# Editing a nanobody against L-rhamnose mutarotase

The target is L-rhamnose mutarotase from an Acidobacteriota bacterium.

Target sequence: MSSSSNTTRHVMTLDLKADPRGIAAYRRHHGRIFPEVRDSLLRVGVLRMDIYQLERRLVMVMDTKEGFDLERSFAAHVASHPRCAEWEALMKTFQRAPPGARPGQLWTPMESIFRLEPRSSRAPRTRGRRSRPRRVR

Starting nanobody, numbered sequentially along the chain: EVQLVESGGGVVQPGGSLRLSCAASGFTFSITFMSWVRQAPGKGPEWVSWILIKTGLTFYADSVKGRFTISRDNSKNTLYLQMNSLRPEDTALYYCATDHFMFGPFESSSQGTLVTVSS

In silico complex, binder last:
């Protein structure tokens, strides 16, 4: 039984500073994140987080449980352990506002402009009592 | 609406001290993450310090660690930055912001307070 219908997807974008050594370091850090960060993200309701990169541009796709609130849940995450606050401070040193963001804004939510859903599986169930062995009038 | 008003800036000699204040209103102060940010002439914004208001957890940029102390008074909805051992490179416009973690420090009404360190 799947419970995927009770999750929320967040898509956000961010740029990295134009610094090849910094970009390489950013990638290395994400190859082994602090265990406290991983555990805390899962605890506050992050189900899946993927970060994709093209040159300096990043895209995060994150799935969360229902009831997850970006500001409130991430506040709890950062407050849960000093290493979580340390991670955030470290990440900020590599990051730059993406185009269209407010000054100083980092990870910026993107709008969904199209979604293709598979057709729902519907069994036509016209329930008549036609299983009688004989015709009725 | 969020409103932030900074004060306490001024001109000070190298080695001196200043205390900045940030009066906040228009949001739930106790669950907010707050930052001090500075912008030197001709440069982009530089994060200085964080505090998680609820727990008092703090973090500092390496350039100010050991010299600056962020604090708050929850009964007054006020954030502070105690700056000691000031250097000419600390000269900047200082402002406070609500910090949205991965979303960055920002909020609309901040005008900042100028700190000038010169002999």
């Amino acid at each position: 039984m799947s419970s995927s219908s009770n999750t929320t997807r967040h898509v956000m974008t961010l740029d990295l500073k134009a610094d090849p050594r910094g970009i390489a370091a950013y990638r290395r850090h994400h190859g082994r994140i602090f265990p406290e960060v991983r555990d805390s993200l899962l605890r506050v309701g992050v189900l899946r987080m993927d970060i994709y990169q093209l040159e300096r541009r990043l895209v995060m796709v994150m799935d969360t449980k229902e009831g997850f609130d970006l500001e409130r849940s991430f506040a709890a995450h950062v407050a849960s352990h000093p290493r979580c606050a340390e991670w955030e401070a470290l990440m900020k040193t590599f990051q730059r506002a993406p185009p269209g963001a407010r000054p100083g804004q980092l990870w910026t939510p993107m709008e969904s402009i199209f979604r293709l859903e598979p057709r729902s599986s519907r069994a036509p169930r016209t329930r008549g009592r036609r299983s009688r062995p004989r015709r009725v009038r | 609406e969020v409103q932030l008003v900074e004060s306490g800036g001024g001109v000070v000699q190298p080695g001196g001290s200043l205390r900045l204040s940030c009066a906040a209103s228009g949001f739930t102060f106790s669950i907010t993450f707050m930052s001090w940010v500075r912008q030197a002439p001709g440069k982009g914004p530089e994060w200085v310090s964080w505090i998680l208001i609820k727990t008092g957890l703090t973090f500092y940029a390496d350039s100010v660690k050991g010299r600056f102390t962020i604090s708050r008074d929850n009964s007054k909805n006020t954030l502070y930055l105690q700056m000691n051992s000031l250097r000419p490179e600390d000269t900047a416009l200082y402002y406070c912001a609500t910090d949205h973690f991965m979303f960055g420090p920002f909020e609309s009404s901040s005008q900042g307070t100028l700190v000038t360190v010169s002999s």

All structures and binding outcomes described here are predicted by computation, and none has been measured.

## Mutant 1: F101W, F103T, G104Y

With F101W, F103T and G104Y in its third binding loop, CDR3, the nanobody ranks lower than the starting sequence. The edits enlarge one aromatic ring, remove another and add one in place of a flexible glycine. Neither version settles convincingly on the target, so contacts cannot explain the drop. The start remains the parent sequence, on which further edits are made.

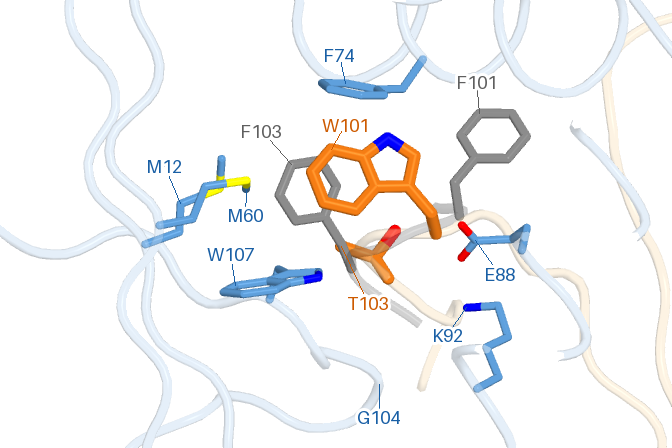
F101W and F103T are shown with old side chains in gray, new ones in orange and target residues, including Phe74, Glu88 and Trp107, in blue. The close-ups each come from a single predicted structure, whose polar contacts are dashed; only those that persist from model to model count as bonds in the text.

## Mutant 2: L57R, D99S, F101M

Combining L57R, D99S and F101M lowers the ranking. The binder gains a positive charge at 57, loses a negative one at 99 and trades a ring for a flexible chain at 101. Its placement on the target is still uncertain, leaving the cause open, and the edits are dropped.

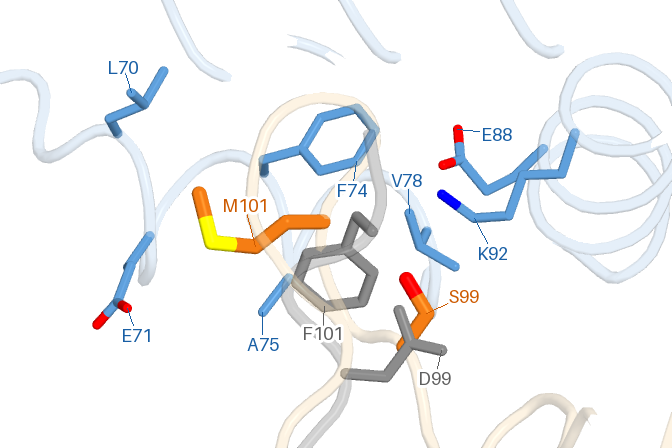
F101M and D99S appear with target residues including Phe74, Glu88 and Lys92.

## Mutant 3: F59R, P105L

The mutant carrying F59R and P105L ranks below the parent sequence and is set aside. Arginine puts a charge where the binder had an aromatic face, while leucine frees a stretch of backbone that proline restrained. There is no reliable complex in which to trace either effect.

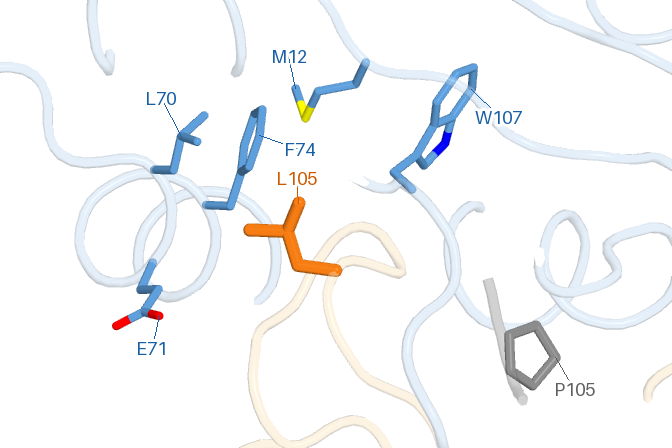
P105L is shown with target Leu70, Phe74 and Trp107, the old binder overlaid on the new pose.

## Mutant 4: F101V, G104K, F106R

Together, F101V, G104K and F106R rank lower. CDR3 gives up two aromatic rings and acquires two long, positively charged side chains. This more polar loop still has no well-defined position on the target, so no particular contact can be blamed, and the parent sequence stays.

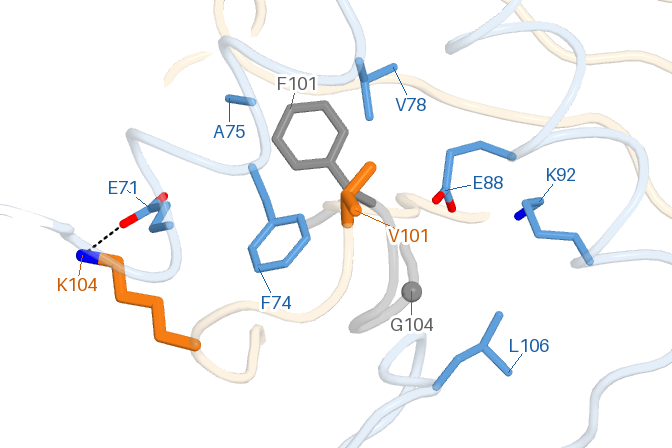
F101V and G104K are drawn with target residues including Glu71, Phe74 and Glu88.

## Mutant 5: H100L, M102P, E107P

With H100L, M102P and E107P, the design ranks far higher and becomes the parent sequence. It now has a credible position on the target. Binder Pro102 rests against target Met12, Phe74 and Trp107, and its backbone hydrogen-bonds to that of Trp107. Binder Leu100 only grazes target Glu71, and binder Pro107 has no lasting contact.

Proline limits backbone motion, so the two prolines may hold CDR3 in a shape that fits this hydrophobic patch. Because the edits arrive together, none can take the credit alone.

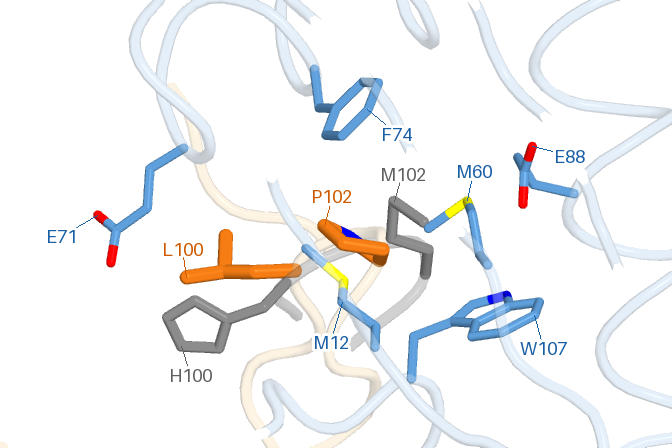
M102P and H100L are shown with target Met12, Glu71, Phe74 and Trp107.

## Mutant 6: F101G, P105V

The pair F101G and P105V ranks higher, and both edits are kept. Binder Phe101 lay against target Phe74, His77, Val78 and Glu88, whereas Gly101 makes a backbone hydrogen bond to target Lys92. Binder Val105 keeps proline's contact with target Gly104 and adds a hydrogen bond between their backbones.

The neighbors adjust too. Binder Phe103 gains target Phe74 and Trp107, binder Pro102 exchanges packing against target Met12 and Trp107 for Glu88, and binder Pro45 leaves target Gly104. Losing a bulky ring and a backbone restraint plausibly lets the loop seat itself better.

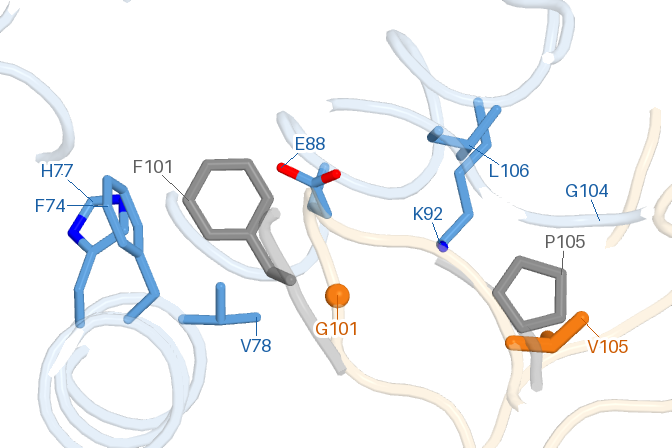
F101G and P105V appear with target Phe74, Val78, Lys92 and Gly104.

## Mutant 7: G101D, G104H, F106E

Introducing G101D, G104H and F106E sends the design far down the ranking, and the edits are discarded. In the parent sequence, Gly101 hydrogen-bonds to target Lys92, binder Gly104 brushes target Lys92, Gly104 and Leu106, and binder Phe106 skims target Arg102. The mutant can no longer be placed reliably. The loop may need the small size or unusual backbone angles of its glycines, though the added negative charges could also be responsible.

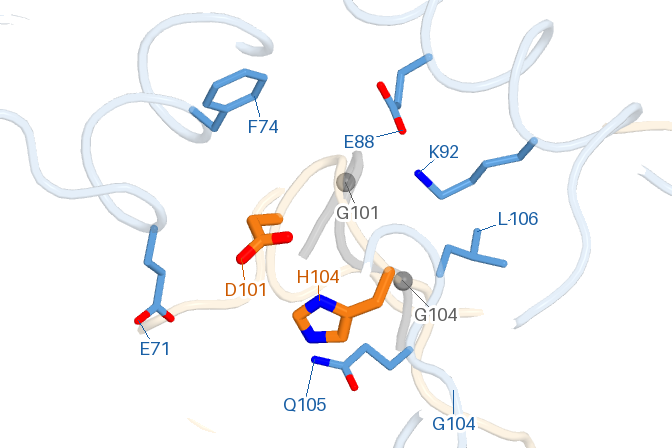
G104H and G101D are shown with target Glu88, Lys92, Gly104 and Leu106.

## Mutant 8: P102F, V105P

P102F with the reversion V105P ranks lower, so the parent sequence stands. Binder Phe102 reaches target Met12, Met60, Phe74 and Trp107, but lacks proline's contact with target Glu88 and its backbone bond to Trp107. Binder Pro105 still touches target Gly104 without hydrogen-bonding to it, consistent with proline having no amide hydrogen to donate.

Elsewhere, binder Phe33 shifts from target Ala75 to Ala85, and binder Trp50 loses target Val78. The extra hydrophobic contact apparently fails to repay these losses.

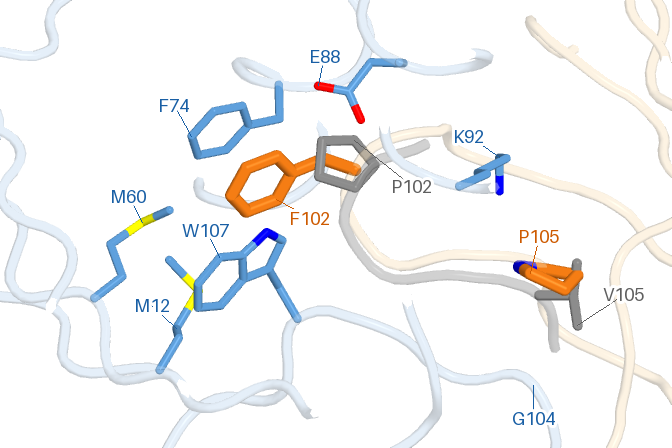
P102F and V105P are drawn with target Met12, Met60, Phe74, Gly104 and Trp107.

## Mutant 9: F59M

The single edit F59M ranks far lower and is rejected. Binder Phe59 covers Ala85, Glu86 and Ala89 on a target helix, while methionine retains only Glu86 and Ala89. Alanines leave a shallow surface that a flat, rigid ring can cover well, and a thin, flexible chain is probably a poor substitute despite being hydrophobic too.

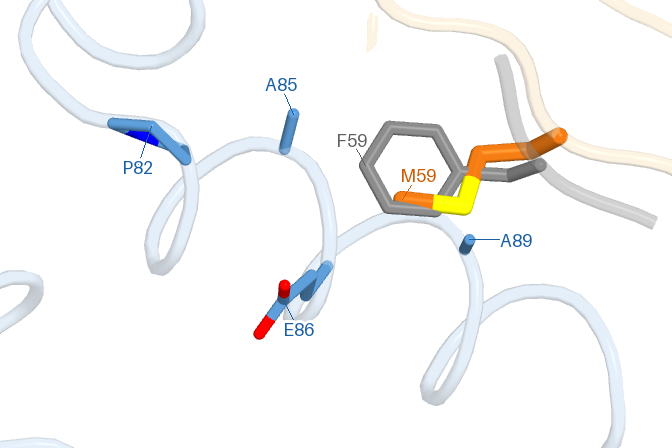
F59M is shown beside target Pro82, Ala85, Glu86 and Ala89.

## Mutant 10: F106K

On its own, F106K ranks higher and joins the parent sequence. Binder Phe106 made only glancing contact with target Arg102, and Lys106 is similarly marginal against target Glu71. Lysine may suit this edge position because it is readily solvated and complements the nearby acid, but such faint contacts do not settle the reason.

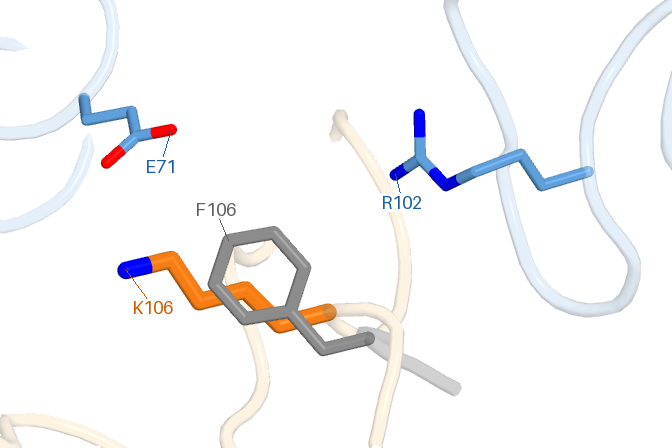
F106K appears with target Glu71 and Arg102.

## Mutant 11: F29I

F29I leaves the ranking essentially unchanged and is not adopted here. Position 29 lies in the binder's first loop, CDR1, where neither hydrophobic side chain keeps hold of the target. Binder Phe33 picks up target Ala79, with no evident benefit.

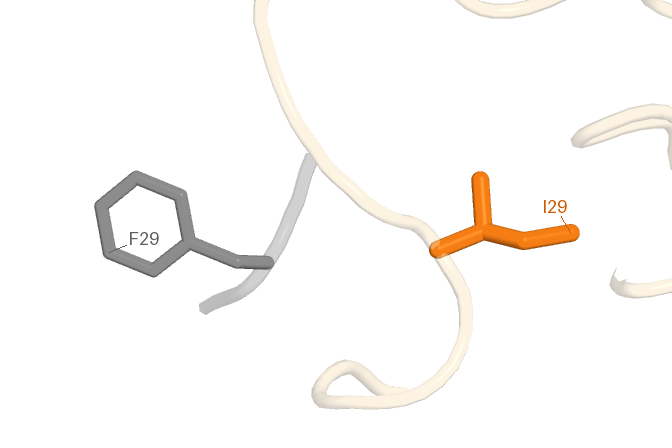
F29I is shown with the old binder overlaid on the new pose and no target residue close enough to draw.

## Mutant 12: T32L, L57M, G101Y

A mutant with T32L, L57M and G101Y ranks far below the parent sequence and is dropped. Binder residue 32 moves from target Ala75 to Ala79. Binder Leu57 sat against target Pro82, whereas Met57 merely brushes target Glu86. Binder Tyr101 leans on target Glu71 and gives up glycine's backbone bond to target Lys92.

Binder Trp50 and Pro107 also lose target Val78 and Arg102, respectively. A large ring at 101 may displace CDR3, although its effect cannot be separated from the other two edits.

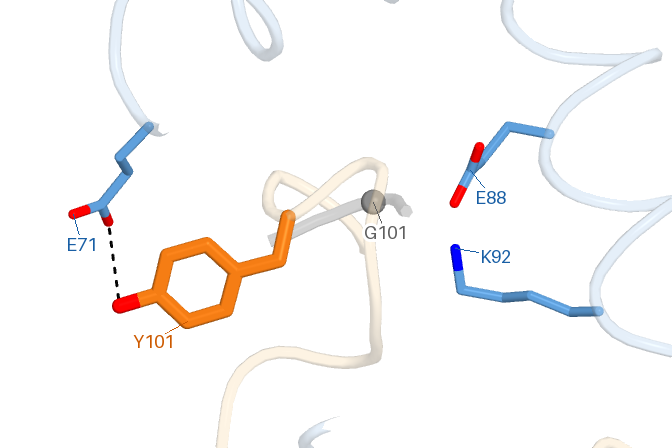
G101Y is drawn with target Glu71, Glu88 and Lys92.

## Mutant 13: P102M

Restoring methionine with P102M ranks lower, so proline stays. Binder Met102 keeps the contact with target Phe74 and the backbone bond to target Trp107. It adds packing against target Met60 and Trp107, and meets target Glu88 through a backbone hydrogen bond in place of packing. Meanwhile, binder Phe103 loses target Trp107, suggesting that the longer side chain can compete with its neighbor for that surface.

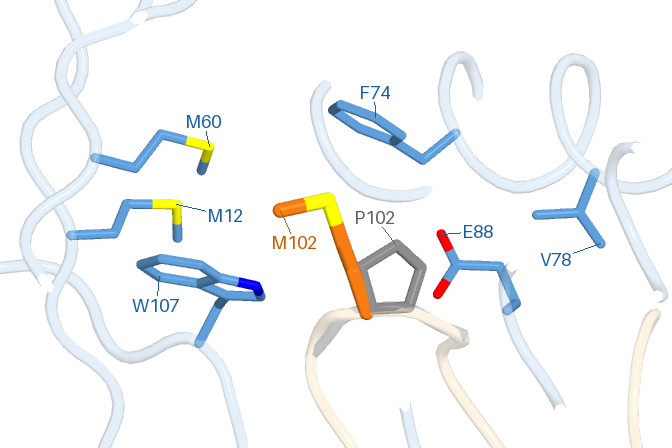
P102M appears with target Met60, Phe74, Glu88 and Trp107.

## Mutant 14: F29I, I31D, I53V

The combination of F29I, I31D and I53V ranks far higher and becomes the parent sequence. None of these CDR1 and CDR2 positions holds a persistent target contact before or after. Binder Phe33 gains target Ala79 and binder Trp50 loses target Ala89, which hardly explains so large a change.

Since F29I alone made no real difference, the gain probably involves I31D, I53V or the combination. An indirect effect on loop shape is one possibility.

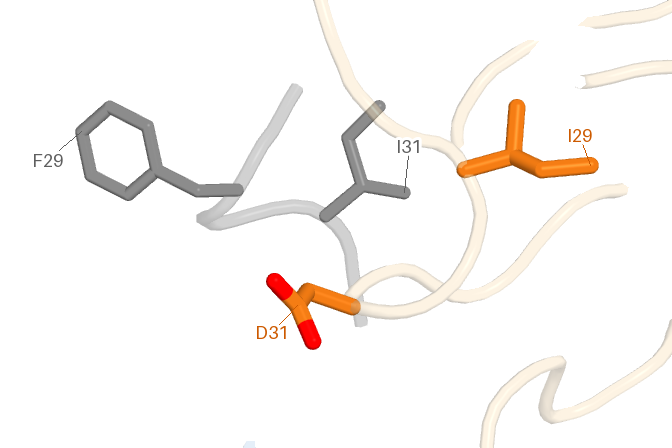
I31D and F29I are shown with no target residue near enough to draw.

## Mutant 15: D99S

With D99S alone, the design ranks far lower, and aspartate is retained. Binder Asp99 forms a salt bridge with target Lys92, while the shorter, neutral serine has no stable target partner. Binder Trp50 also slips from target Lys92 to Ala89. The charge pair therefore appears important, perhaps both for its own attraction and for holding the lysine against the tryptophan ring.

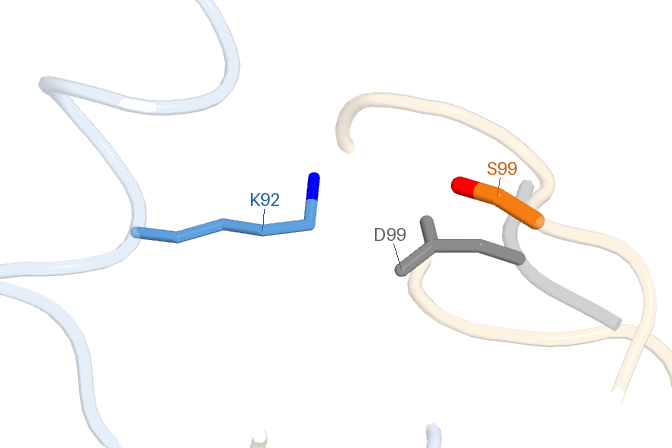
D99S is shown beside target Lys92.

## Mutant 16: P102M

Made on the current parent sequence, P102M ranks about level and is not taken up. Binder Met102 again keeps target Phe74 and the backbone bond to Trp107, and trades packing against target Glu88 for a hydrogen bond. Its side chain also reaches target Met12, Met60 and Trp107.

This time binder Phe103 loses no contact, which may be why methionine is tolerated. The same edit can fare differently once other parts of the binder change.

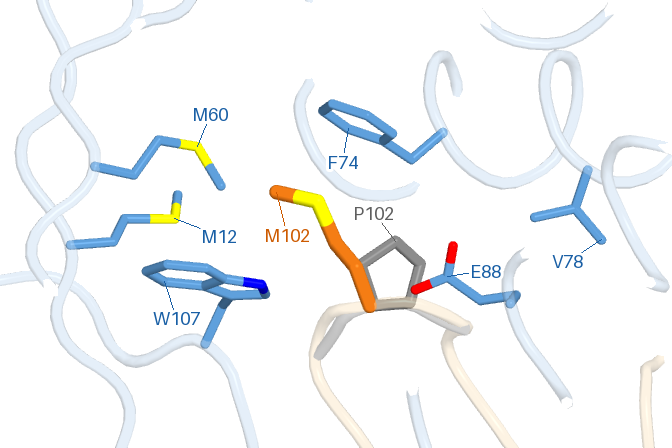
P102M is drawn with target Met12, Met60, Phe74 and Trp107.

## Mutant 17: L57V, F59W, P107E

L57V, F59W and P107E together rank far lower and are discarded. The shorter binder Val57 loses leucine's contact with target Pro82. Binder Trp59 touches only target Ala89, where phenylalanine also covered Ala85 and Glu86. Binder Glu107 stays against target Arg102 and adds a salt bridge to it.

Binder Phe33 loses target Ala75 and Ala79, while binder Trp47 moves from target Ala89 to Gly104 and Leu106, leaving Ala89 to binder Trp50. A new charge pair seemingly cannot offset disturbed packing along the target helices.

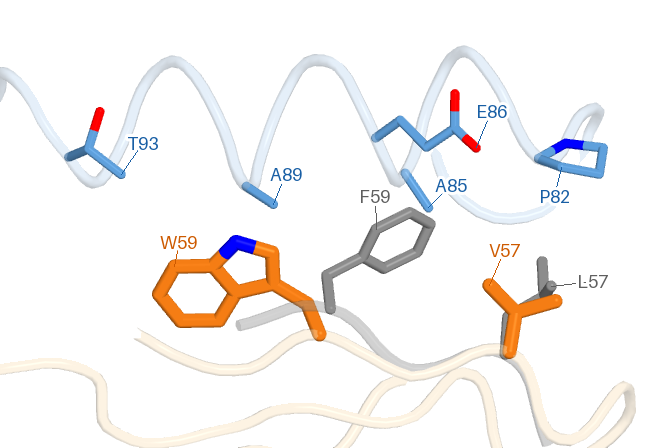
F59W and L57V appear with target Pro82, Ala85, Glu86 and Ala89.

## Mutant 18: W50E, F103W, K106W

The mutant bearing W50E, F103W and K106W ranks far lower, leaving the parent sequence in place. Before the edits, binder Trp50 spans target Val78, Ala85, Glu88 and Lys92. Binder Phe103 nestles among target Met12, Leu70, Phe74 and Trp107, with a backbone bond to target Leu106, and binder Lys106 just reaches target Arg102.

Afterward, no dependable complex emerges. Glutamate at 50 would remove a broad ring and put like charges together near target Glu88, and tryptophan at 103 may be too large, but neither explanation is tested separately.

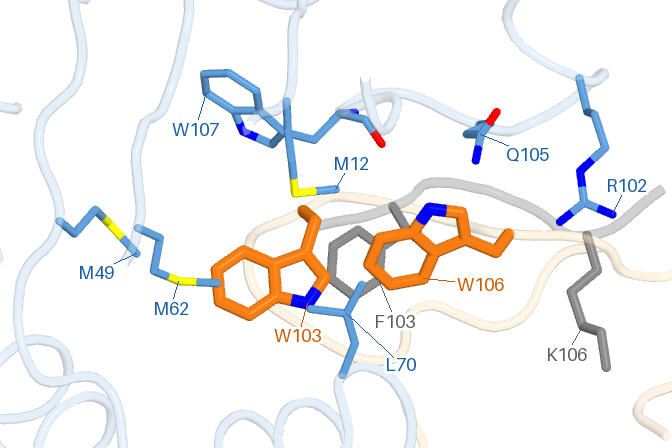
F103W and K106W are shown with target Met12, Leu70, Arg102 and Trp107.

## What the predictions favor

The best design is mutant 14, which ranks far above the start and has a confidently predicted interface. It carries F29I, I31D, I53V, H100L, F101G, M102P, P105V, F106K and E107P.

Final sequence: EVQLVESGGGVVQPGGSLRLSCAASGFTISDTFMSWVRQAPGKGPEWVSWILVKTGLTFYADSVKGRFTISRDNSKNTLYLQMNSLRPEDTALYYCATDLGPFGVKPSSSQGTLVTVSS

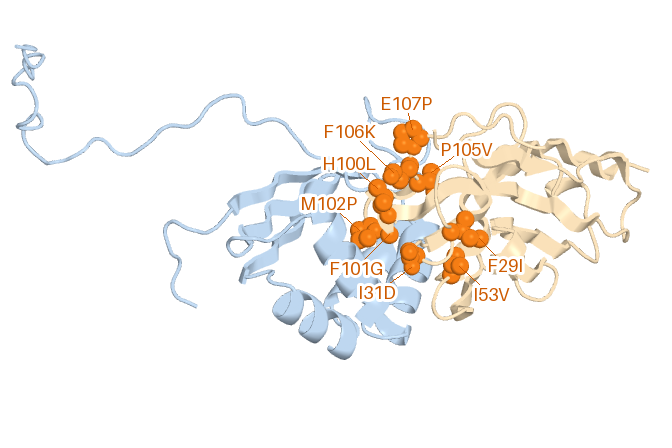
The whole final complex shows the target in pale blue, the binder in pale orange and side chains that differ from the start as orange spheres.

Along the target helices, from Ala75 to Thr93, the predictions favor a broad hydrophobic face built from binder Phe33, Trp47, Trp50, Leu52, Leu57 and Phe59. Shape appears to matter, since methionine cannot stand in for phenylalanine at 59. They also strongly favor the acidic binder Asp99 over serine opposite target Lys92.

In CDR3, they favor glycine at 101, proline at 102 and phenylalanine at 103, with that ring in the patch formed by target Met12, Leu70, Phe74 and Trp107. Methionine at 102 is at best neutral. Binder Gly101, Pro102, Phe103 and Val105 use their backbones to hydrogen-bond with target Lys92, Trp107, Leu106 and Gly104, respectively. Binder Lys106 and the trio Ile29, Asp31 and Val53 are favored as well, despite little or no direct contact.

For predicted binding, the clearest things to avoid are removing the binder's charge at 99 or its ring at 59. Combined edits also caution against replacing the CDR3 glycines, disturbing Trp50 or Leu57, and trading backbone hydrogen bonds for side-chain bulk.